Antibody variants against an MbtH domain protein

The target is a bacterial MbtH domain protein: MDELVQRLSEGKHPVEVGLRPEKTVTAFKESIDRGYVYIKFTQTRGGTELGVQLDEKACNFQTTNFEQATGTAHIEGDLTLNYVKVRCIADINLPTLTGEGNLEPVTEVTVA

The starting binder is an antibody Fv: VH: QVQLVQSGAEVKKPGASVKVSCKGSGYTFDEHNIHWVRQAPGQRLEWIGEILPDSGETKYNQKFKGRVTLTVDISASTAYMELSSLRSEDTAVYYCARQEGNFGGLIWGQGTLVTVSS VL: DVVMTQSPLSLPVTPGEPASISCRSSQSFDSGAERGYLNWYLQKPGQSPQLLIYGYSYRASGVPDRFSGSGSGTDFTLKISRVEAEDVGVYYCMQSLQYPPTFGQGTKVEIK

Here is the predicted structure of the unmutated complex.
């Protein structure tokens, strides 16, 4: 298993939304609507910014108020990092656009 | 700051081999792919291959398969590209580049001119 | 291989005026995740390429806000809202959606 994938899969890690040019709740909402968000793991050396294809069914915005920039957004989605298929799971506090996240390696099932 | 520093220019004869080094700093070297790209005079940038330093896993452009070997020395934070059976068409600036996350966004070294002449 | 076609190949610009560079792909980028593999680079005279835009629309660290990227499907555009003297060089689009990653021909931007 890739070392970075394994490390980010163990426990919870600080994250922030990877938004440029503007780190705003409006820009975050637009990225969610496009189905593709950037999540940066901030405590790796040099940082690790990941593009995540959202799994709409697994995301949860019931406590999220994008207009008032309050609450928490639950994000889940898929990516490939260092040849390992992984799922990214993150909870983002809207007032700060920061939170906690982790990776989960996706195990492929071999069909006989 | 992420930085890649490459070895100096090389002059080679046809049929020889060249080995270019690429030393990374400012990040955890073994966590990110290193790519190799060349630019011949008046031609497009051309991807040669990539290596993941942690596992040593490589991917090569089929155009160079059999002539290119990518390796790493993790303890020295250095990647290497060896190109064999050199031809005059291989005259180019050779770049190493570090991949950012999963996007293929690249941070480039300064380039190494390899000149192949008879 | 995926063919990336840039236009124009040469773009003389008066300082302070806008510039626009087109990049067309032989393969369509149909999802947000796929468009994450479209990048732009600037190679200033005598320098190596530097990352300008990643994920088709996101500015890399340190890139001024006069640069913007957009597009979908097969057509992508890099815009410079007001060209400055430091913006001269050759601009490349790059895809890494399919192996091998490929580049456009380059667009040379110069001050006239």
């Amino acid at each position: 298993m890739d070392e970075l994938v394994q490390r980010l899969s163990e426990g919870k890690h600080p994250v922030e939304v990877g938004l440029r040019p503007e780190k705003t709740v409006t820009a975050f909402k637009e990225s969610i609507d496009r189905g593709y968000v950037y999540i940066k793991f901030t405590q790796t050396r040099g940082g690790t910014e990941l593009g995540v294809q959202l799994d709409e069914k697994a995301c949860n915005f019931q406590t999220t108020n994008f207009e008032q920039a309050t609450g928490t957004a639950h994000i889940e989605g898929d990516l490939t990092l260092n040849y390992v298929k992984v799922r990214c799971i993150a909870d983002i506090n809207l007032p700060t656009l920061t939170g906690e996240g982790n990776l989960e390696p996706v195990t492929e099932v071999t069909v006989a | 700051q992420v930085q890649l520093v490459q070895s100096g220019a090389e002059v080679k004869k046809p049929g020889a081999s060249v080995k270019v080094s690429c030393k990374g700093s400012g990040y955890t070297f073994d966590e990110h792919n290193i790519h190799w790209v060349r630019q011949a005079p008046g031609q497009r940038l051309e991807w040669i291959g990539e290596i993941l330093p942690d596992s040593g896993e490589t991917k090569y452009n089929q155009k160079f398969k059999g002539r290119v070997t990518l390796t790493v020395d993790i303890s020295a934070s250095t990647a290497y590209m060896e190109l064999s059976s050199l031809r005059s068409e291989d005259t180019a600036v050779y770049y190493c580049a570090r991949q950012e996350g999963n996007f293929g966004g690249l941070i480039w070294g300064q380039g190494t001119l390899v000149t192949v002449s008879s | 291989d995926v063919v990336m076609t840039q236009s124009p190949l040469s773009l003389p610009v008066t300082p302070g005026e806008p510039a626009s560079i087109s990049c067309r792909s032989s393969q369509s980028f149909d999802s947000g995740a796929e468009r994450g593999y479209l990048n732009w680079y600037l190679q200033k005279p005598g320098q190596s390429p530097q990352l300008l835009i990643y994920g088709y629309s996101y500015r890399a660290s340190g890139v001024p806000d006069r640069f913007s990227g957009s597009g979908s499907g097969t057509d992508f555009t890099l815009k410079i809202s007001r060209v400055e003297a430091e913006d001269v060089g050759v601009y490349y689009c790059m895809q890494s959606l399919q192996y091998p990653p490929t580049f456009g021909q380059g667009t040379k931007v110069e001050i006239k």

H: and L: mark the binder's heavy and light chains, each numbered sequentially, and unprefixed residues belong to the target. The site spans strands carrying Tyr36, Tyr38 and Thr48 to Gly51, loop residues Asn82 and Tyr83, and an N-terminal stretch including Asp2, Glu3 and Arg7. All structures and binding effects here are computed, not measured. Each mutant is made from and compared with the reference, the best design so far.

1. H:Asn102 in CDR-H3 hydrogen-bonds to the Gly51 backbone and rests against Leu50 and Leu79, while L:Tyr58 in CDR-L2 contacts Tyr38. Is H:p.Asn102Arg with L:p.Tyr58Thr an upgrade for binding?

Result: No, it is a large predicted downgrade, with no reliable bound arrangement. Arginine may crowd the strand, or threonine may forfeit aromatic packing, but the effects cannot be separated.

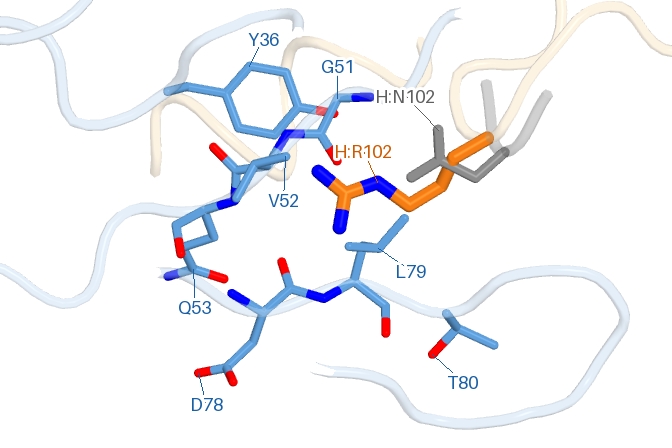
H:p.Asn102Arg is overlaid on the reference pose near Gly51 and Leu79, with the old side chain gray, the new one orange and target residues blue. Throughout, dashed lines are the polar contacts of just the one model drawn; the text counts only contacts that most of the models share.

2. H:Asn33 in CDR-H1 hydrogen-bonds to Tyr83, and L:Ala33 in CDR-L1 sits against Tyr36 and Gln53. What would you expect from H:p.Asn33Tyr with L:p.Ala33Leu?

Result: Expect much weaker binding. The binder's placement becomes uncertain, perhaps because one or both replacements are too bulky.

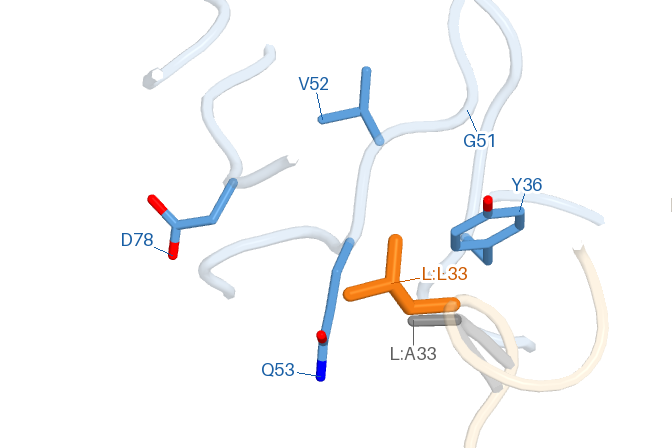
L:p.Ala33Leu is overlaid on the reference pose beside Tyr36 and Gln53.

3. L:Gly36 in CDR-L1 grazes the target's Tyr36 and Tyr38. Is L:p.Gly36Trp bad news for binding?

Result: Yes, the prediction is very bad news, and no convincing complex emerges. There is probably too little room for an indole ring.

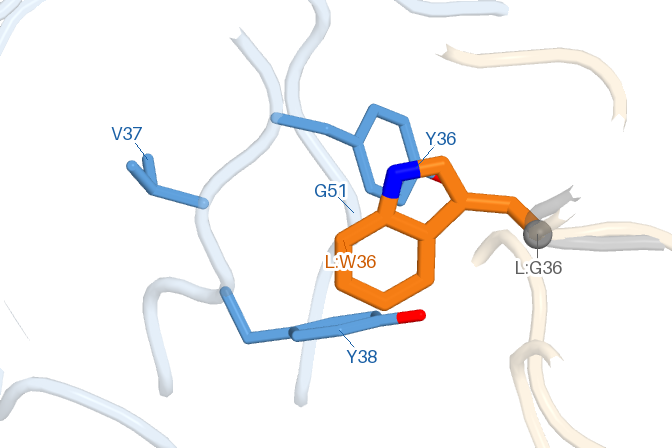
L:p.Gly36Trp is placed on the reference pose near Tyr36 and Tyr38.

4. L:Gly32 in CDR-L1 lightly brushes Tyr36. After L:p.Gly32Asn, does the binder attach better?

Result: No, it is predicted to attach about as before, so the reference stays. Asparagine hydrogen-bonds to the Arg34 backbone and contacts Arg34 and Tyr36, while H:Asn102 loses its packing against Leu50. Gains and losses may cancel.

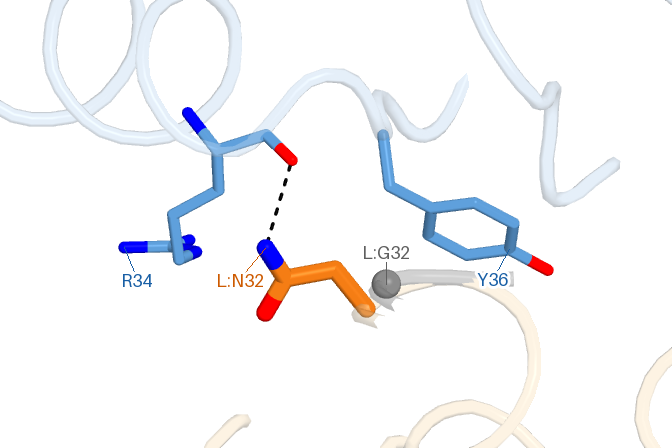
L:p.Gly32Asn is shown with Arg34 and Tyr36.

5. L:Tyr56 in CDR-L2 only just reaches Arg34. Is L:p.Tyr56Arg an upgrade?

Result: No, it is a steep computed downgrade, without a dependable pose. Placing a positive charge beside Arg34 plausibly causes repulsion.

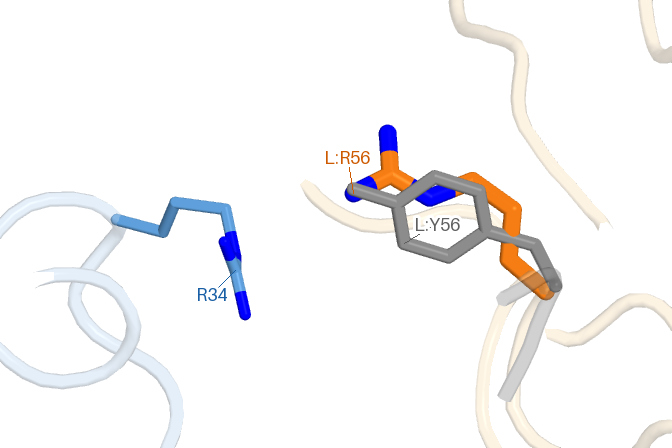
L:p.Tyr56Arg is overlaid on the reference pose beside Arg34.

6. H:Glu31 in CDR-H1 touches Leu4, forms a salt bridge with Arg7 and hydrogen-bonds through its backbone to Asn82. What would you expect from H:p.Glu31Asp?

Result: Expect stronger binding, and this mutant becomes the reference. Aspartate keeps the same interactions, although H:Phe103 loses its packing against Gly51. The contacts do not explain the gain, but a shorter side chain may give up less freedom in forming the salt bridge.

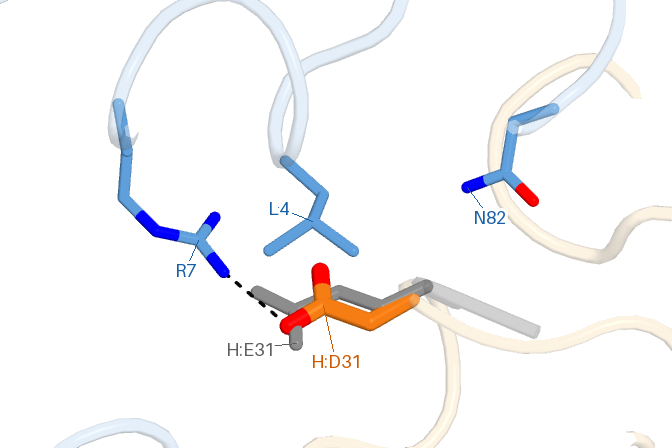
H:p.Glu31Asp is shown with Leu4, Arg7 and Asn82.

7. H:Tyr27 in CDR-H1 hydrogen-bonds through its backbone to Arg45. Is H:p.Tyr27Asp bad news?

Result: Yes, predicted binding is far worse, and the complex is poorly defined. A backbone contact alone does not account for this. The ring may support the shape of CDR-H1 in a way aspartate cannot.

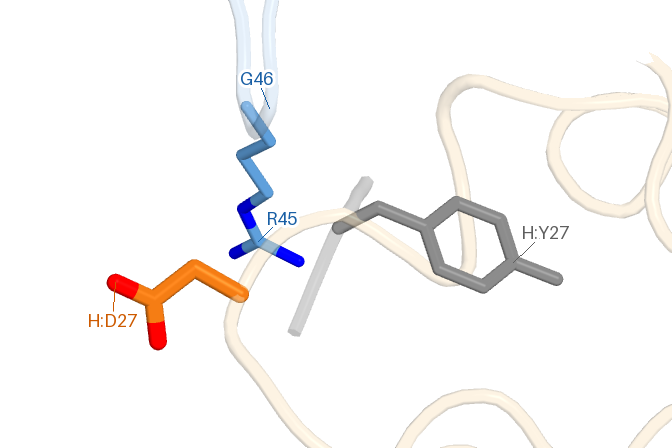
H:p.Tyr27Asp is shown near Arg45 and Gly46.

8. L:Gly36 still makes only glancing contact with the target's Tyr36 and Tyr38. After L:p.Gly36Tyr, does the binder attach better?

Result: No, it is modelled as attaching far less well, with no trustworthy placement. As with tryptophan, a rigid ring seems hard to accommodate here.

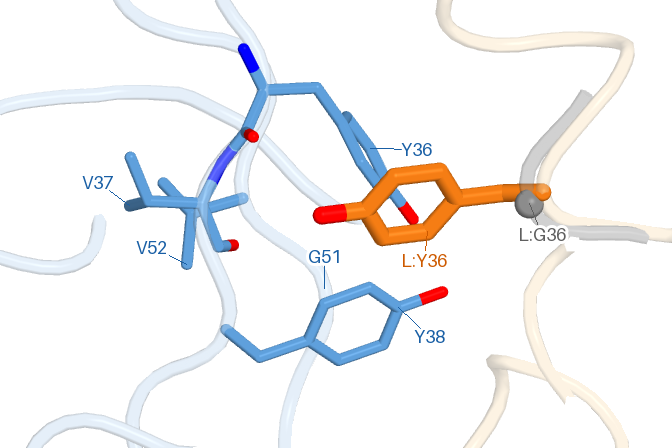
L:p.Gly36Tyr is placed on the reference pose near Tyr36, Tyr38 and Gly51.

9. In CDR-H3, H:Gly101 skims Glu49, Leu50 and Leu81, and H:Phe103 leans on Tyr38. Is H:p.Gly101Asn with H:p.Phe103Arg an upgrade?

Result: No, it is a major predicted downgrade that leaves the binding mode unclear. The loop may need glycine's compactness, phenylalanine's aromatic packing, or both.

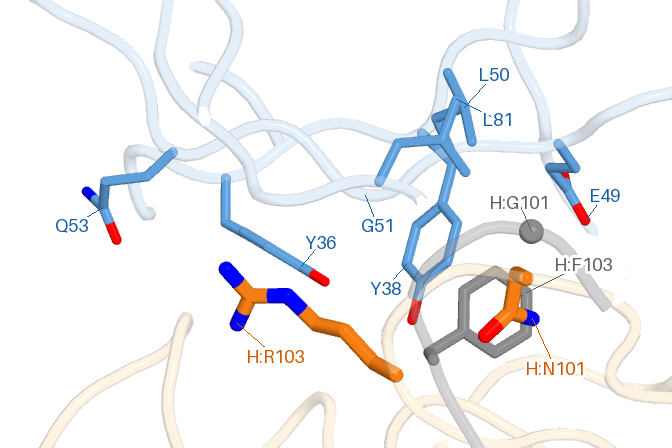
H:p.Gly101Asn and H:p.Phe103Arg are shown with Tyr38, Glu49, Leu50 and Leu81.

10. In the current reference, H:Asn33 makes only faint contact with Asn82 and Tyr83. What would you expect from H:p.Asn33Ile?

Result: Expect much stronger binding, and the edit joins the reference. Isoleucine packs against Tyr83, suggesting that a modest nonpolar side chain suits this ring better than an amide does. The tyrosine in mutant 2 may be too large, though it is not tested alone.

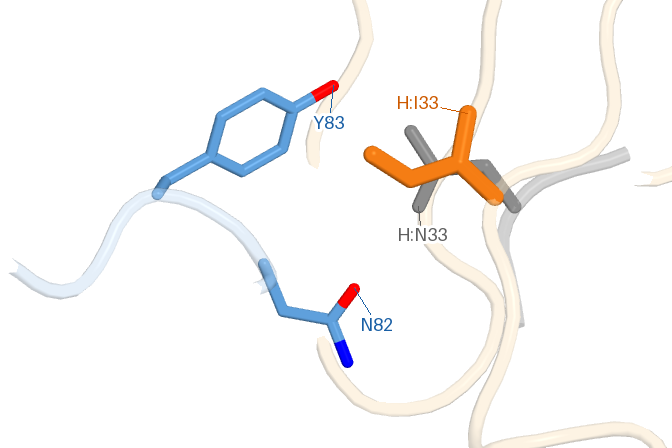
H:p.Asn33Ile is shown beside Asn82 and Tyr83.

11. H:Asp30 in CDR-H1 has no consistent target contact. H:Asp54 in CDR-H2 touches Glu3 and hydrogen-bonds to its backbone, but lies near the negative charges of Asp2 and Glu3. Is H:p.Asp30Thr with H:p.Asp54Ser bad news?

Result: No, it is good news for predicted binding, and both edits are carried forward. H:Ser54 hydrogen-bonds to Asp2, H:Thr30 grazes Glu3, and L:Tyr58 gains contact with Leu19. Relief of charge repulsion is a likely reason, though neither edit can be credited alone.

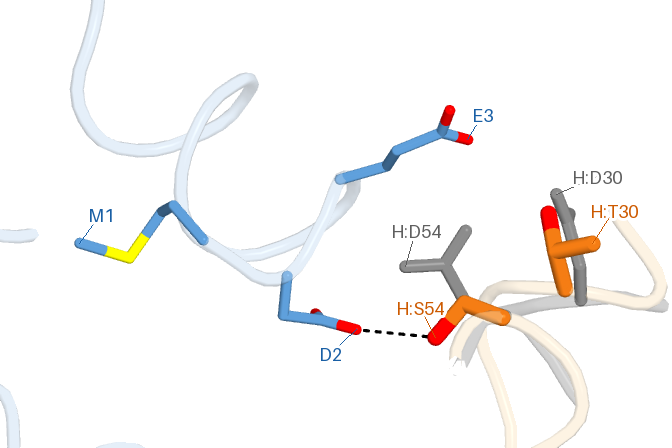
H:p.Asp30Thr and H:p.Asp54Ser are shown with Met1, Asp2 and Glu3.

12. H:Glu100 in CDR-H3 hydrogen-bonds to the backbones of Thr48 and Glu49 and rests against Glu49. L:Ala33 contacts Tyr36 and Gln53, its backbone hydrogen-bonding to the latter. After H:p.Glu100Phe with L:p.Ala33Asn, does the binder attach better?

Result: No, it is predicted to attach less well. H:Phe100 merely brushes Glu49, L:Asn33 keeps Gln53 but loses Tyr36, and L:Tyr58 loses Leu19. H:Asn102 gains packing against Leu50, as does H:Phe103 against Tyr36 and Gly51, but this apparently cannot repay the lost contacts, including hydrogen bonds that a phenyl ring cannot make.

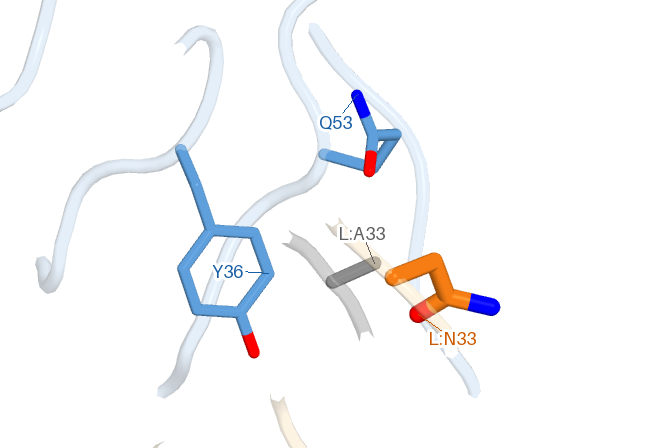
L:p.Ala33Asn is shown with Tyr36 and Gln53.

13. L:Gly36 remains just within reach of the target's Tyr36 and Tyr38. Is L:p.Gly36Arg an upgrade?

Result: No, it is a predicted downgrade. Arginine lies against Tyr36 and hydrogen-bonds to the Gly51 backbone, but L:Ala33 loses its packing against Tyr36. A flexible side chain probably fits better than a ring, yet still disturbs its neighbors.

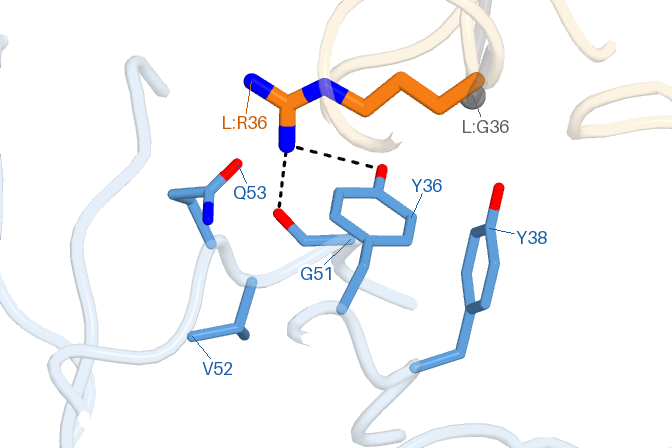
L:p.Gly36Arg is shown with Tyr36, Tyr38 and Gly51.

14. In CDR-H2, H:Leu52 nestles against Asn82 and Tyr83, and H:Ser54 hydrogen-bonds to Asp2. What would you expect from H:p.Leu52Ile with H:p.Ser54Thr?

Result: Expect much weaker binding. Isoleucine keeps only Tyr83, and threonine trades the Asp2 hydrogen bond for contact with Glu3. Both edits add branching next to the backbone, which may spoil the fit at either position.

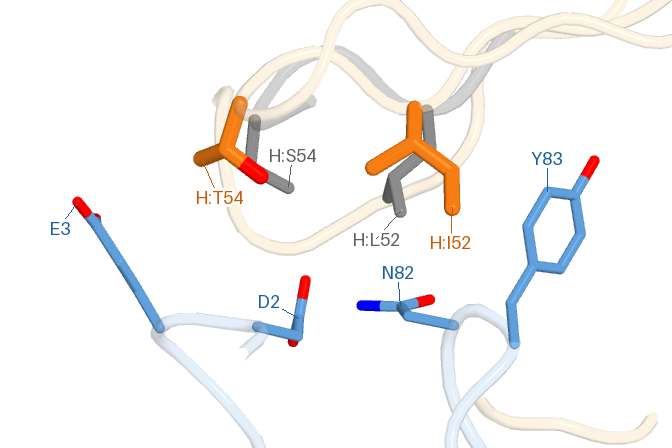
H:p.Leu52Ile and H:p.Ser54Thr are shown with Asp2, Glu3, Asn82 and Tyr83.

15. H:Asn102 hydrogen-bonds to the Gly51 backbone and touches Leu79, while L:Tyr58 contacts Leu19 and Tyr38 and hydrogen-bonds to Arg34. Is H:p.Asn102Trp with L:p.Tyr58Asp bad news?

Result: Yes, computed binding falls sharply, and no settled complex is found. As in mutant 1, the cause may be bulk at H:102, loss of the ring at L:58, or both.

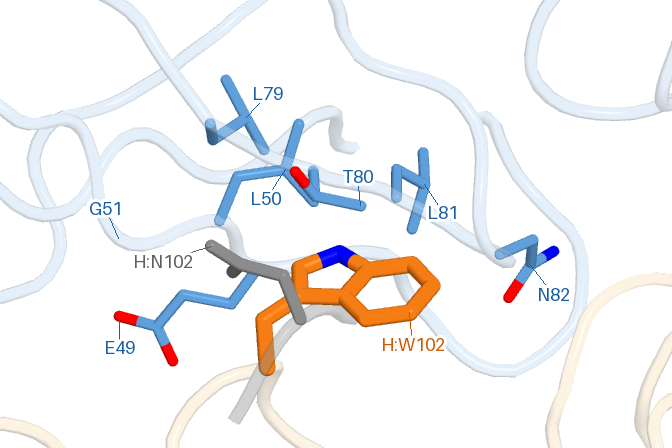
H:p.Asn102Trp is overlaid on the reference pose near Leu50, Gly51 and Leu79.

The best design is mutant 11, which carries H:p.Asp30Thr, H:p.Glu31Asp, H:p.Asn33Ile and H:p.Asp54Ser. It has a confidently modelled interface and is predicted to bind far better than the start.

Its sequence is: VH: QVQLVQSGAEVKKPGASVKVSCKGSGYTFTDHIIHWVRQAPGQRLEWIGEILPSSGETKYNQKFKGRVTLTVDISASTAYMELSSLRSEDTAVYYCARQEGNFGGLIWGQGTLVTVSS VL: DVVMTQSPLSLPVTPGEPASISCRSSQSFDSGAERGYLNWYLQKPGQSPQLLIYGYSYRASGVPDRFSGSGSGTDFTLKISRVEAEDVGVYYCMQSLQYPPTFGQGTKVEIK

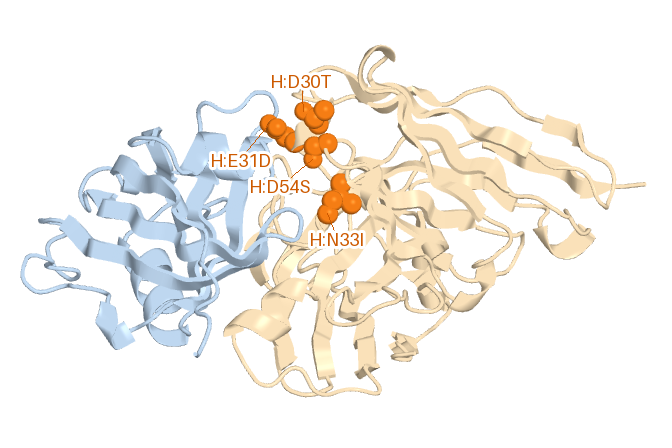
The final complex shows the target in pale blue and the binder in pale orange, with side chains that differ from the start as orange spheres.

The predictions favor a binder that surrounds Tyr83 with well-fitting nonpolar side chains, H:Ile33 and H:Leu52, while H:Glu50 hydrogen-bonds to it. Near the target's N terminus, they favor a short acid at H:31 for Arg7 and, as a pair, neutral H:Thr30 and H:Ser54 beside Asp2 and Glu3. Along the strands, the favored design keeps polar H:Glu100 and H:Asn102 bonded to the target backbone, small L:Ala33 against Tyr36, and aromatic H:Phe103, L:Tyr54 and L:Tyr58 around Tyr38, though edits among these positions come only in pairs and L:Tyr54 is never varied.

The predictions argue against large side chains in place of L:Gly36, arginine at L:56 beside Arg34, aspartate in place of H:Tyr27, and branching next to the backbone at H:52 and H:54 together.